The starting design was a nanobody of 123 residues, and the modelling could not settle on how it sat against its target, N-(5'-phosphoribosyl)anthranilate isomerase from Rhodobacterales, or possibly one domain of that enzyme. None of these binders was made or assayed, so every structure and outcome is computed.

Here is the target: MTQLRPVTANDQWLNQIFAAKSVQTGGVVRRQVEDVDRKIGRAALELEVRRRGFHLVEAGGQYIVICTRAPLRVLV

And here is the starting nanobody: QVQLVESGGGLAQAGGSLRLSCAASGRISSTDDMAWFRQPPGKEREFVAAGLKDYDSTYYADSVKGRFTISRDNAKNTVYLQMNSLKPEDTAVYYCAALPRGGSLFSYSENYWGQGTQVTVSS

The two are predicted to dock like this:
């Protein structure tokens, strides 16, 4: 028996990151560090990225999710 | 069809410990990720801890890191939350969740939820 709990605004915000076309197409999703940390916390984002086999980097005040399971190669 | 039943909640004093259990019935795959959430009085539900199918990969909210430990006993189809050094702000209804592969942590319609167990920590 499955029971559902209400989705909060912060939950919806996180879910939209992974509903983007970029997730389906191997693209990139960017979010401000300050917004992520305030709304859901870094741990929740790390968990979601890891569950999907994607990559997470932080640069220029942003968290950047690279939506592919292919290995990440940093060229510079 | 999956049912999750939490137990082990109750009243504790500050500095004390409780161990929550979440027993799964039905066909929970051993590859499903498991998580604990809590809802403090008058506040939104918040993430507490998760154990990925690889239990070497655990994640904790900053507010509980170092005090709470999630673990899993696959033979018993049970996940645990060991809560040490309890504080009054840990007072909440605690929910166990099973997270199917490919689903979002907060996509509640795709997750399986328990009914919740109350934890109350007095000062």
């Amino acid at each position: 028996m499955t029971q559902l709990r209400p989705v909060t605004a912060n939950d919806q915000w996180l879910n939209q990151i992974f509903a983007a076309k970029s997730v389906q197409t191997g693209g990139v999703v960017r979010r401000q560090v300050e917004d992520v940390d305030r709304k859901i916390g870094r741990a929740a984002l790390e968990l979601e990225v890891r569950r999907r086999g994607f990559h997470l980097v932080e640069a220029g005040g942003q968290y950047i999710v690279i939506c592919t399971r292919a290995p990440l190669r940093v060229l510079v | 069809q999956v049912q999750l039943v939490e137990s082990g909640g109750g009243l504790a004093q500050a500095g004390g410990s409780l161990r929550l259990s979440c027993a799964a019935s039905g066909r929970i795959s051993s590859t499903d990720d498991m998580a604990w959430f809590r809802q403090p009085p008058g506040k939104e539900r918040e993430f507490v801890a998760a154990g990925l199918k690889d239990y070497d990969s655990t994640y904790y909210a900053d507010s509980v890191k170092g005090r709470f430990t999630i673990s899993r006993d696959n033979a018993k189809n049970t996940v645990y939350l060991q809560m040490n050094s309890l504080k009054p702000e840990d007072t909440a209804v605690y929910y166990c969740a099973a997270l199917p592969r490919g689903g979002s942590l907060f996509s509640y319609s795709e997750n399986y939820w328990g009914q919740g167990t109350q934890v109350t920590v007095s000062s």

Residues are numbered sequentially along each chain, not by an antibody scheme. Substitutions were always in the binder, and each mutant was built on and compared with the best design so far, the incumbent.

## Mutant 1: Leu52Thr

With Leu52Thr, in CDR2, one would have expected tighter binding than from the starting design. There was now a pose to look at, in which the smaller, more polar threonine only grazed the target's Leu47. So faint a contact hardly explained the gain, but Thr52 was carried forward.

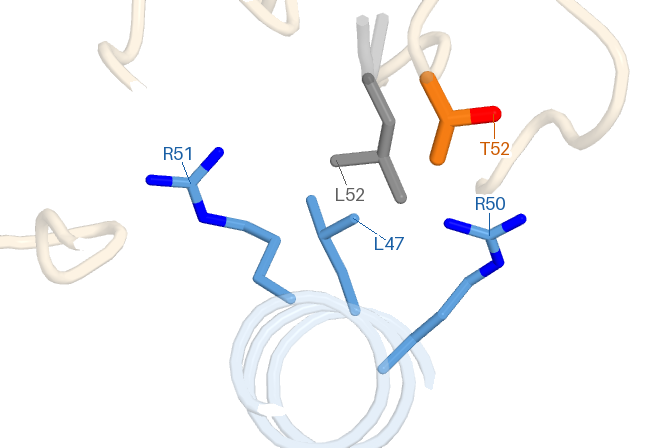
Leu52Thr is shown near the target's Leu47, Arg50 and Arg51, with the old side chain gray, the new one orange and target residues blue. In every panel, a dashed line is a polar contact in that particular model; the text follows the consensus of the predictions, so the two can differ.

## Mutant 2: Leu105Ile/Tyr108Leu

Leu105Ile/Tyr108Leu, both in CDR3, was predicted to bind better than the incumbent. Ile105 kept leucine's packing against the target's Ala44 and Leu47 and its backbone hydrogen bond to Glu48, and also reached Arg51. Leu108 added the target's Pro6 to tyrosine's contacts with Arg5 and Val7, while the binder's Ser104 lost a hydrogen bond to Glu48. Broader nonpolar packing may have helped, though neither substitution could claim the credit alone. Both were kept.

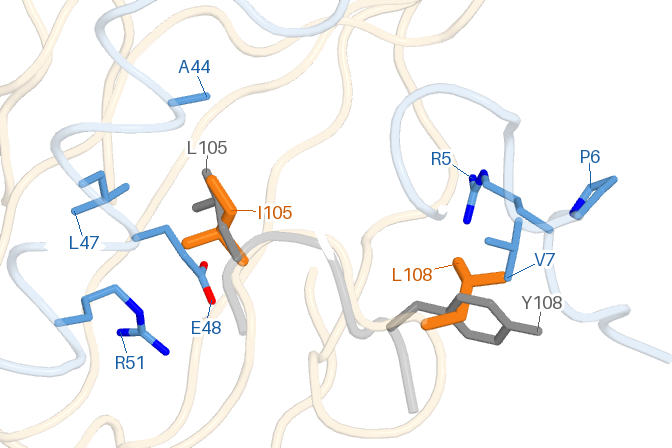
Leu105Ile/Tyr108Leu is shown with the target's Arg5, Pro6, Val7, Ala44, Leu47, Glu48 and Arg51.

## Mutant 3: Tyr59Phe/Phe106Tyr

Tyr59Phe/Phe106Tyr undermined the modelled interaction. In CDR2, Phe59 still lay against the target's Glu46 and Leu47, and added Arg50. In CDR3, Tyr106 retained phenylalanine's contacts with the target's Asp11 and Leu14 but lost Ile40 and Ala44. A hydroxyl may have been unwelcome among those nonpolar residues, although the pairing left the cause uncertain. Both were dropped.

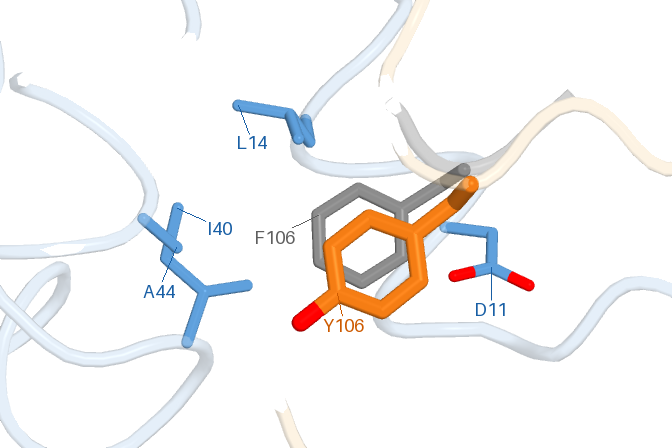
Phe106Tyr is shown with the target's Asp11, Leu14, Ile40 and Ala44.

## Mutant 4: Asp33Ala

Next came Asp33Ala, in CDR1, and predicted affinity fell. Aspartate had rested against the target's Arg51 and formed a salt bridge with it, whereas alanine scarcely reached it. The binder's Asp32 took over the bridge, but its Phe47 and Ile105 lost packing. The neighbouring charge was apparently an incomplete replacement, and Asp33 stayed.

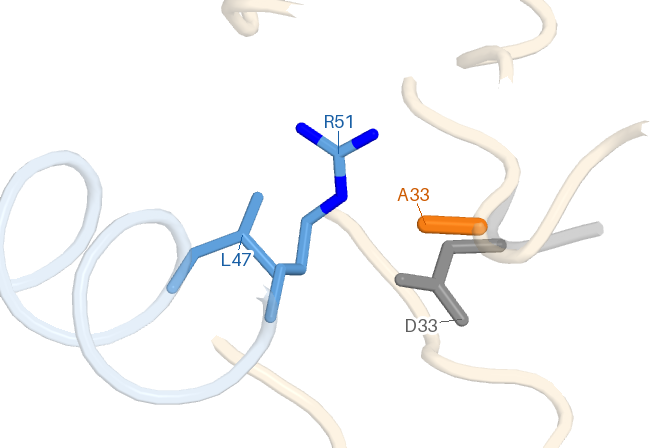
Asp33Ala is shown beside the target's Leu47 and Arg51.

## Mutant 5: Ser104Arg

Ser104Arg, in CDR3, was expected to bind more tightly than the incumbent. Serine had only brushed the target's Asn15, Glu48 and Arg52. The long, positive arginine formed a salt bridge with Asp11 and lay against Asn15. That pairing probably outweighed a lost hydrogen bond from the binder's framework Glu44 to the backbone of the target's Asn10. This mutant became the incumbent.

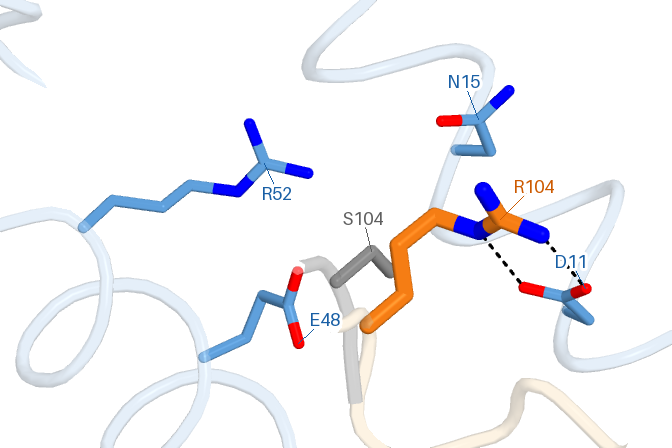
Ser104Arg is shown among the target's Asp11, Asn15, Glu48 and Arg52.

## Mutant 6: Phe106Arg

The computed binding of Phe106Arg was judged far worse. Phenylalanine had nestled against the target's Asn10, Asp11, Leu14, Ile40 and Ala44, but arginine only skimmed Arg51 and Arg52. The nanobody shifted, and its Arg104 lost the bridge to the target's Asp11. A charged chain seemed a poor stand-in for a ring on this partly hydrophobic patch, so Phe106 remained.

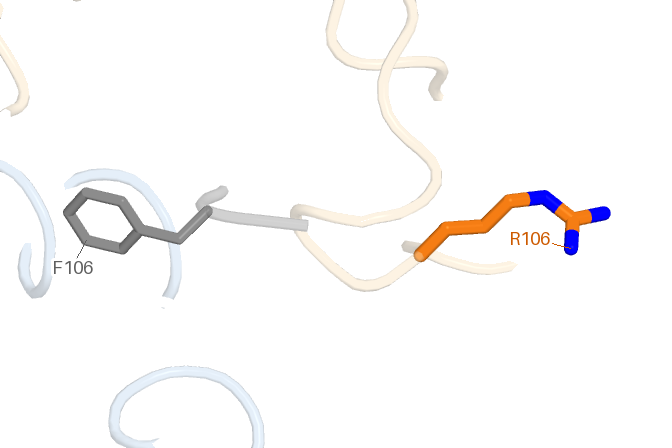
Phe106Arg is shown with the old binder laid onto the new pose and no target residue close enough to draw.

## Mutant 7: Leu99His

With Leu99His, in CDR3, the predicted interaction was severely weakened. Leucine had leaned on the target's Arg51 and hydrogen-bonded to it through the backbone; with histidine, no reliable pose emerged. Perhaps a polar ring could not cushion the arginine's hydrocarbon stem as leucine did. Leu99 was retained.

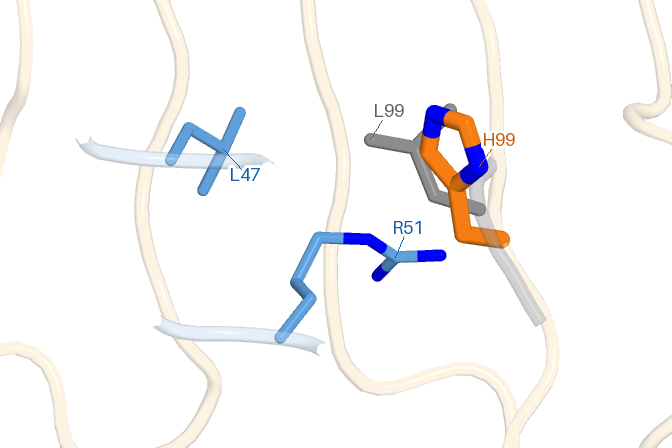
Leu99His, laid onto the earlier design's pose, is shown with the target's Leu47 and Arg51.

## Mutant 8: Gly103Ala

Then came Gly103Ala, also in CDR3, and predicted affinity rose. Both residues made a backbone hydrogen bond to the target's Arg51. Elsewhere, the binder's Glu44 regained its bond to the target's Asn10, and its Ile105 came off Arg51. The contacts offered no clear explanation, though alanine is less flexible than glycine and may have steadied the loop. Ala103 joined the incumbent.

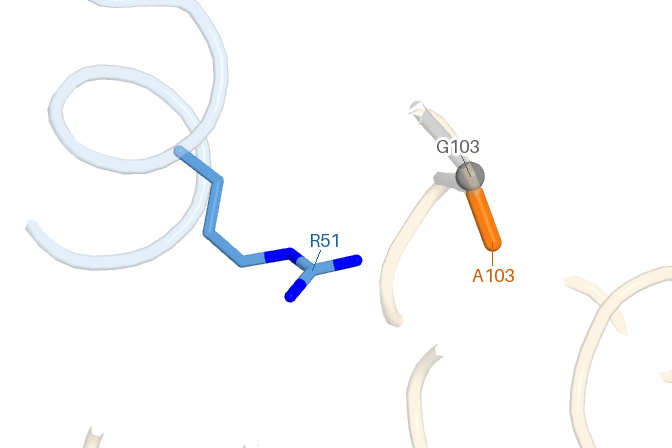
Gly103Ala is shown next to the target's Arg51.

## Mutant 9: Thr52Gln/Tyr59Asp

One would have expected Thr52Gln/Tyr59Asp, both in CDR2, to bind far more weakly. In the incumbent, Thr52 sat against the target's Arg50, and Tyr59 covered Glu46 and Leu47. The mutant could not be placed with confidence. Aspartate removed a ring and may have brought like charge near Glu46, but the longer glutamine could also have contributed. Neither was kept.

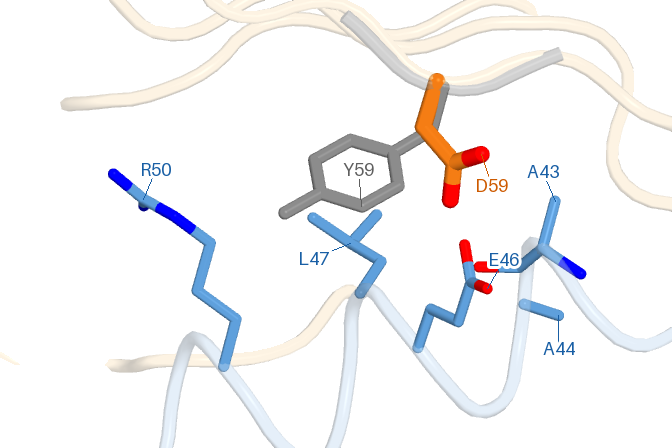
Tyr59Asp, laid onto the earlier design's pose, is shown with the target's Ala43, Ala44, Glu46, Leu47 and Arg50.

## Mutant 10: Ile105Trp

Ile105Trp was judged far worse in predicted binding. Isoleucine had fitted against the target's Leu14, Ala44 and Leu47, with its backbone bonded to Glu48. Tryptophan found no stable contact, the pose moved, and the binder's Ala103 and Arg104 lost their hold too. The ring system was probably too large for the space, and it was discarded.

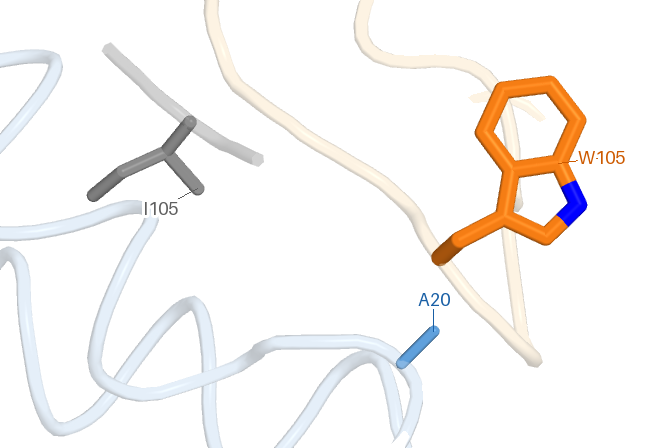
Ile105Trp is shown near the target's Ala20, with the old binder laid onto the new pose.

## Mutant 11: Ala103Asn

Ala103Asn badly undermined the modelled interaction. The backbone bond to the target's Arg51 survived, the binder's Ile105 touched Arg51 again, and its Glu44 lost the bond to the target's Asn10. These modest changes did not account for so large a drop; the loop may have had little tolerance for a bigger side chain here. Ala103 stayed.

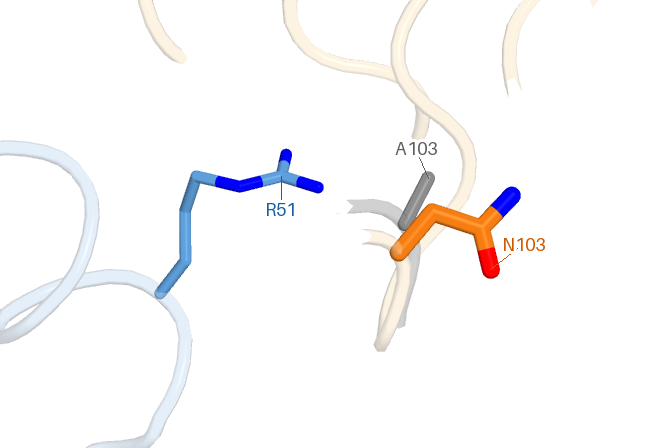
Ala103Asn is shown next to the target's Arg51.

## Mutant 12: Ile105Leu/Ser107Asp

For Ile105Leu/Ser107Asp, in CDR3, predicted affinity declined. Leucine kept the contacts with the target's Ala44, Leu47 and Glu48 but missed Leu14. Where Ser107 had just grazed the target's Asp11, aspartate formed a salt bridge with Arg5. The lost packing or an added acid near Asp11 could have been responsible, and neither substitution was adopted.

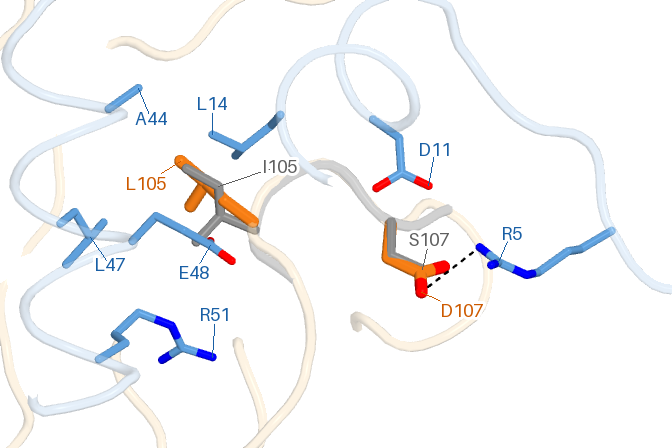
Ile105Leu/Ser107Asp is shown with the target's Arg5, Asp11, Leu14, Ala44, Leu47, Glu48 and Arg51.

## Mutant 13: Asp56Gly

Asp56Gly, in CDR2, was expected to bind about as tightly as the incumbent. Aspartate's salt bridge with the target's Arg50 disappeared, and glycine made no lasting contact. The bridge apparently contributed little, as often happens when water competes for the charges. The incumbent kept Asp56.

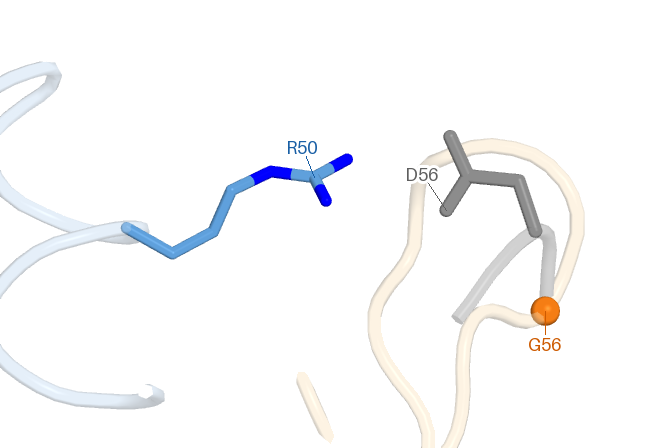
Asp56Gly is shown near the target's Arg50.

## Mutant 14: Arg104Ser

The reversion Arg104Ser was judged worse in computed binding. Serine hydrogen-bonded to the target's Asp11, but the salt bridge and the packing against Asn15 were gone, and the binder's Ile105 traded the target's Leu14 for Arg51. This agreed with the earlier suggestion that reach and positive charge paid here. Arg104 remained.

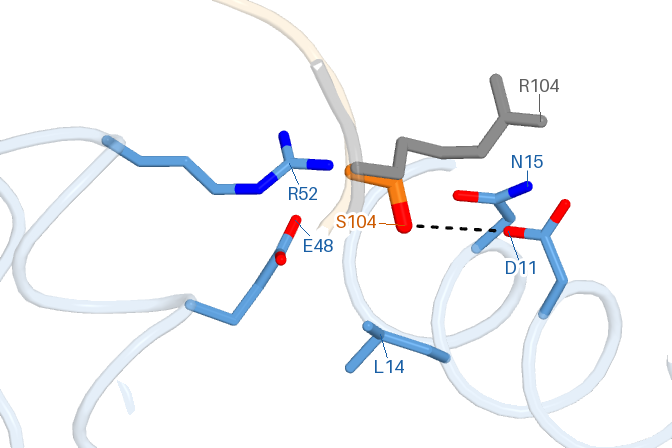
Arg104Ser is shown among the target's Asp11, Leu14, Asn15, Glu48 and Arg52.

## Mutant 15: Ile105Ser

With Ile105Ser, the predicted interaction was greatly weakened, and no dependable pose was found. A small polar serine presumably could not replace isoleucine against the target's Leu14, Ala44 and Leu47. Taken with tryptophan, this suggested that the site needed hydrophobic bulk of the right size. Ile105 was retained.

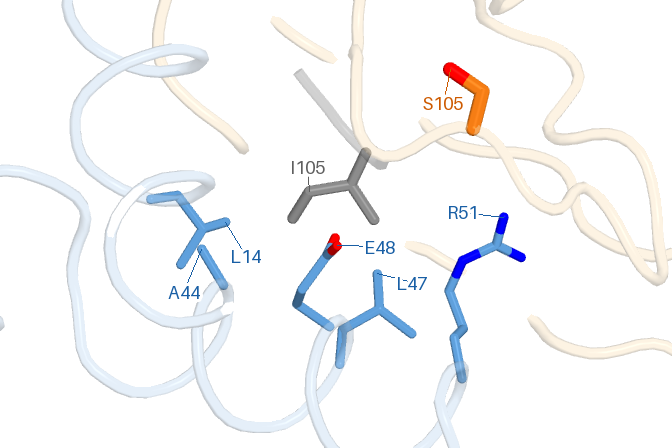
Ile105Ser, laid onto the earlier design's pose, is shown with the target's Leu14, Ala44, Leu47, Glu48 and Arg51.

## Mutant 16: Ser57Met

Next was Ser57Met, in CDR2, and predicted affinity held about level. Serine had made no persistent contact, while the longer methionine lay against the target's Arg50. Extra packing there seemed to buy little, and the incumbent was unchanged.

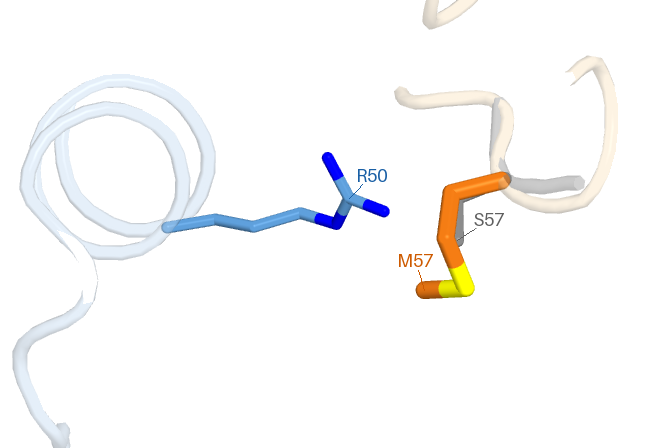
Ser57Met is shown near the target's Arg50.

## Mutant 17: Leu99Phe/Arg104Ser

One would have expected Leu99Phe/Arg104Ser to bind far more weakly. Phe99 still leaned on the target's Arg51 but lacked leucine's backbone bond to it. Ser104 hydrogen-bonded to the target's Glu48 in place of arginine's contacts with Asp11 and Asn15, and the pose shifted. Because Arg104Ser alone had cost less, phenylalanine probably added to the damage. Both were dropped.

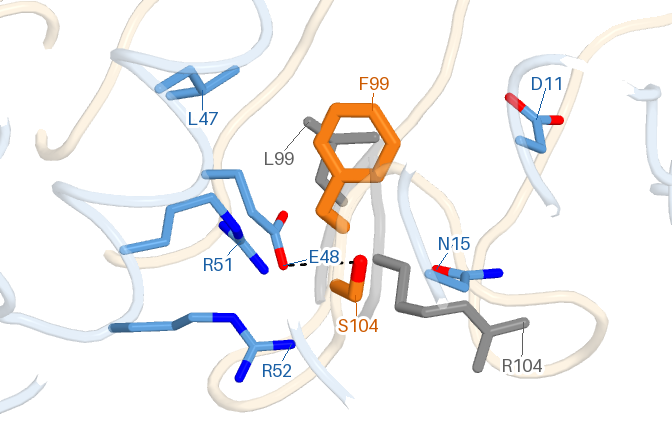
Leu99Phe/Arg104Ser is shown with the target's Asp11, Asn15, Leu47, Glu48, Arg51 and Arg52.

## Mutant 18: Pro100Arg

Pro100Arg, in CDR3, was judged roughly equivalent in predicted binding. Either residue hydrogen-bonded to the target's Arg51 through its backbone, which may be why so different a side chain was tolerated. The binder's Ser57 gained a hydrogen bond to the target's Arg50, to no evident benefit. Pro100 stayed.

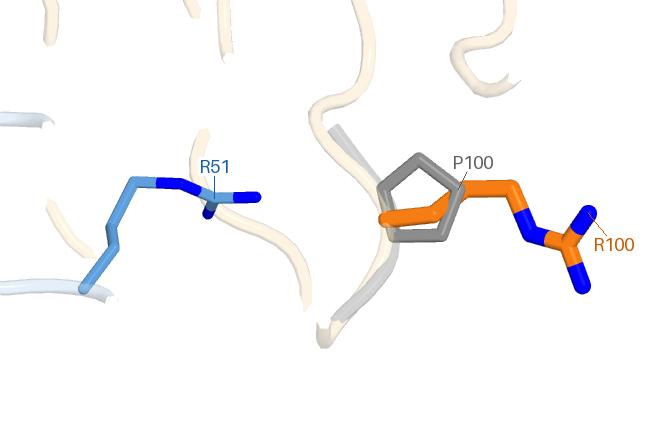
Pro100Arg is shown next to the target's Arg51.

## Mutant 19: Ala103Tyr

Ala103Tyr severely undermined the modelled interaction. Alanine had bonded to the target's Arg51 through its backbone, but with tyrosine the pose became uncertain. As with asparagine, a larger side chain may have disturbed this stretch of CDR3, and it was not kept.

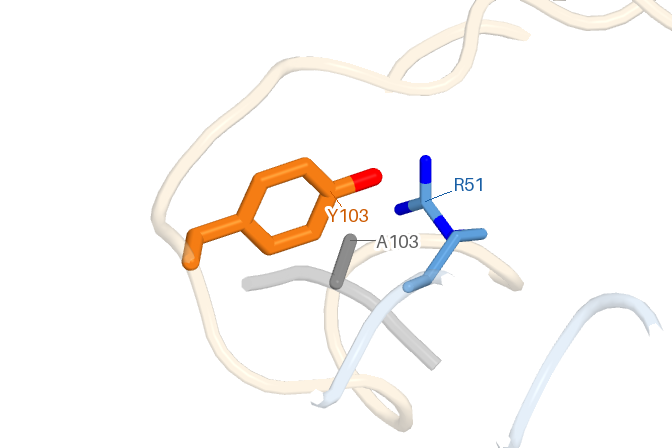
Ala103Tyr, laid onto the earlier design's pose, is shown with the target's Arg51.

## What the predictions favored

The best design overall was mutant 8, carrying Leu52Thr/Gly103Ala/Ser104Arg/Leu105Ile/Tyr108Leu. It was predicted to bind far better than the start, through a confidently modelled interface.

Its sequence was: QVQLVESGGGLAQAGGSLRLSCAASGRISSTDDMAWFRQPPGKEREFVAAGTKDYDSTYYADSVKGRFTISRDNAKNTVYLQMNSLKPEDTAVYYCAALPRGARIFSLSENYWGQGTQVTVSS

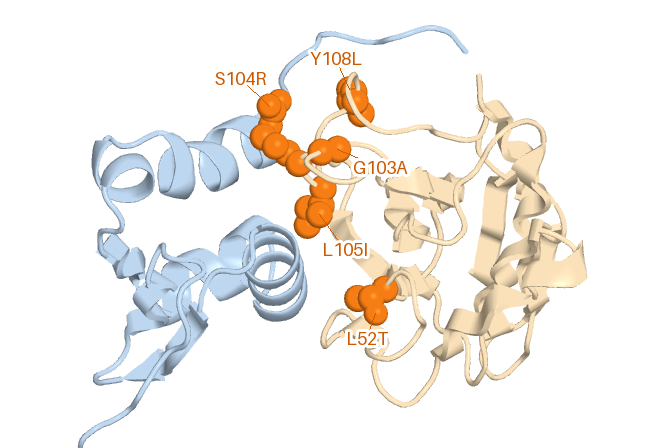
The whole final complex is shown with the target pale blue, the binder pale orange and the side chains that differ from the start as orange spheres.

The predictions favored a binder whose CDR3 engaged a largely helical surface of the target. They preferred a medium-sized aliphatic residue at binder position 105, with isoleucine meeting the target's Leu14, Ala44 and Leu47, and phenylalanine at 106, reaching Leu14 and Ile40. Beside these they favored arginine at 104, paired with the target's Asp11.

The target's Arg51 was the polar hub. It was held by the binder's Asp33 and by the backbones of Leu99, Pro100 and Ala103. Here the predictions favored an acid at 33, leucine at 99 and a very small residue at 103, ideally alanine, while 100 tolerated arginine.

Around this core, the binder's Phe47 and Tyr59 covered the target's Leu47, and its Glu44 and Arg45 bonded to Asn10, though none was tested alone. Threonine was preferred to leucine at binder position 52, but removing or adding contacts to the target's Arg50 from 56 and 57 mattered little.

The things to avoid, by these predictions, were rings at 99, anything larger than alanine at 103, very bulky or small polar residues at 105, and a positive charge in place of the ring at 106.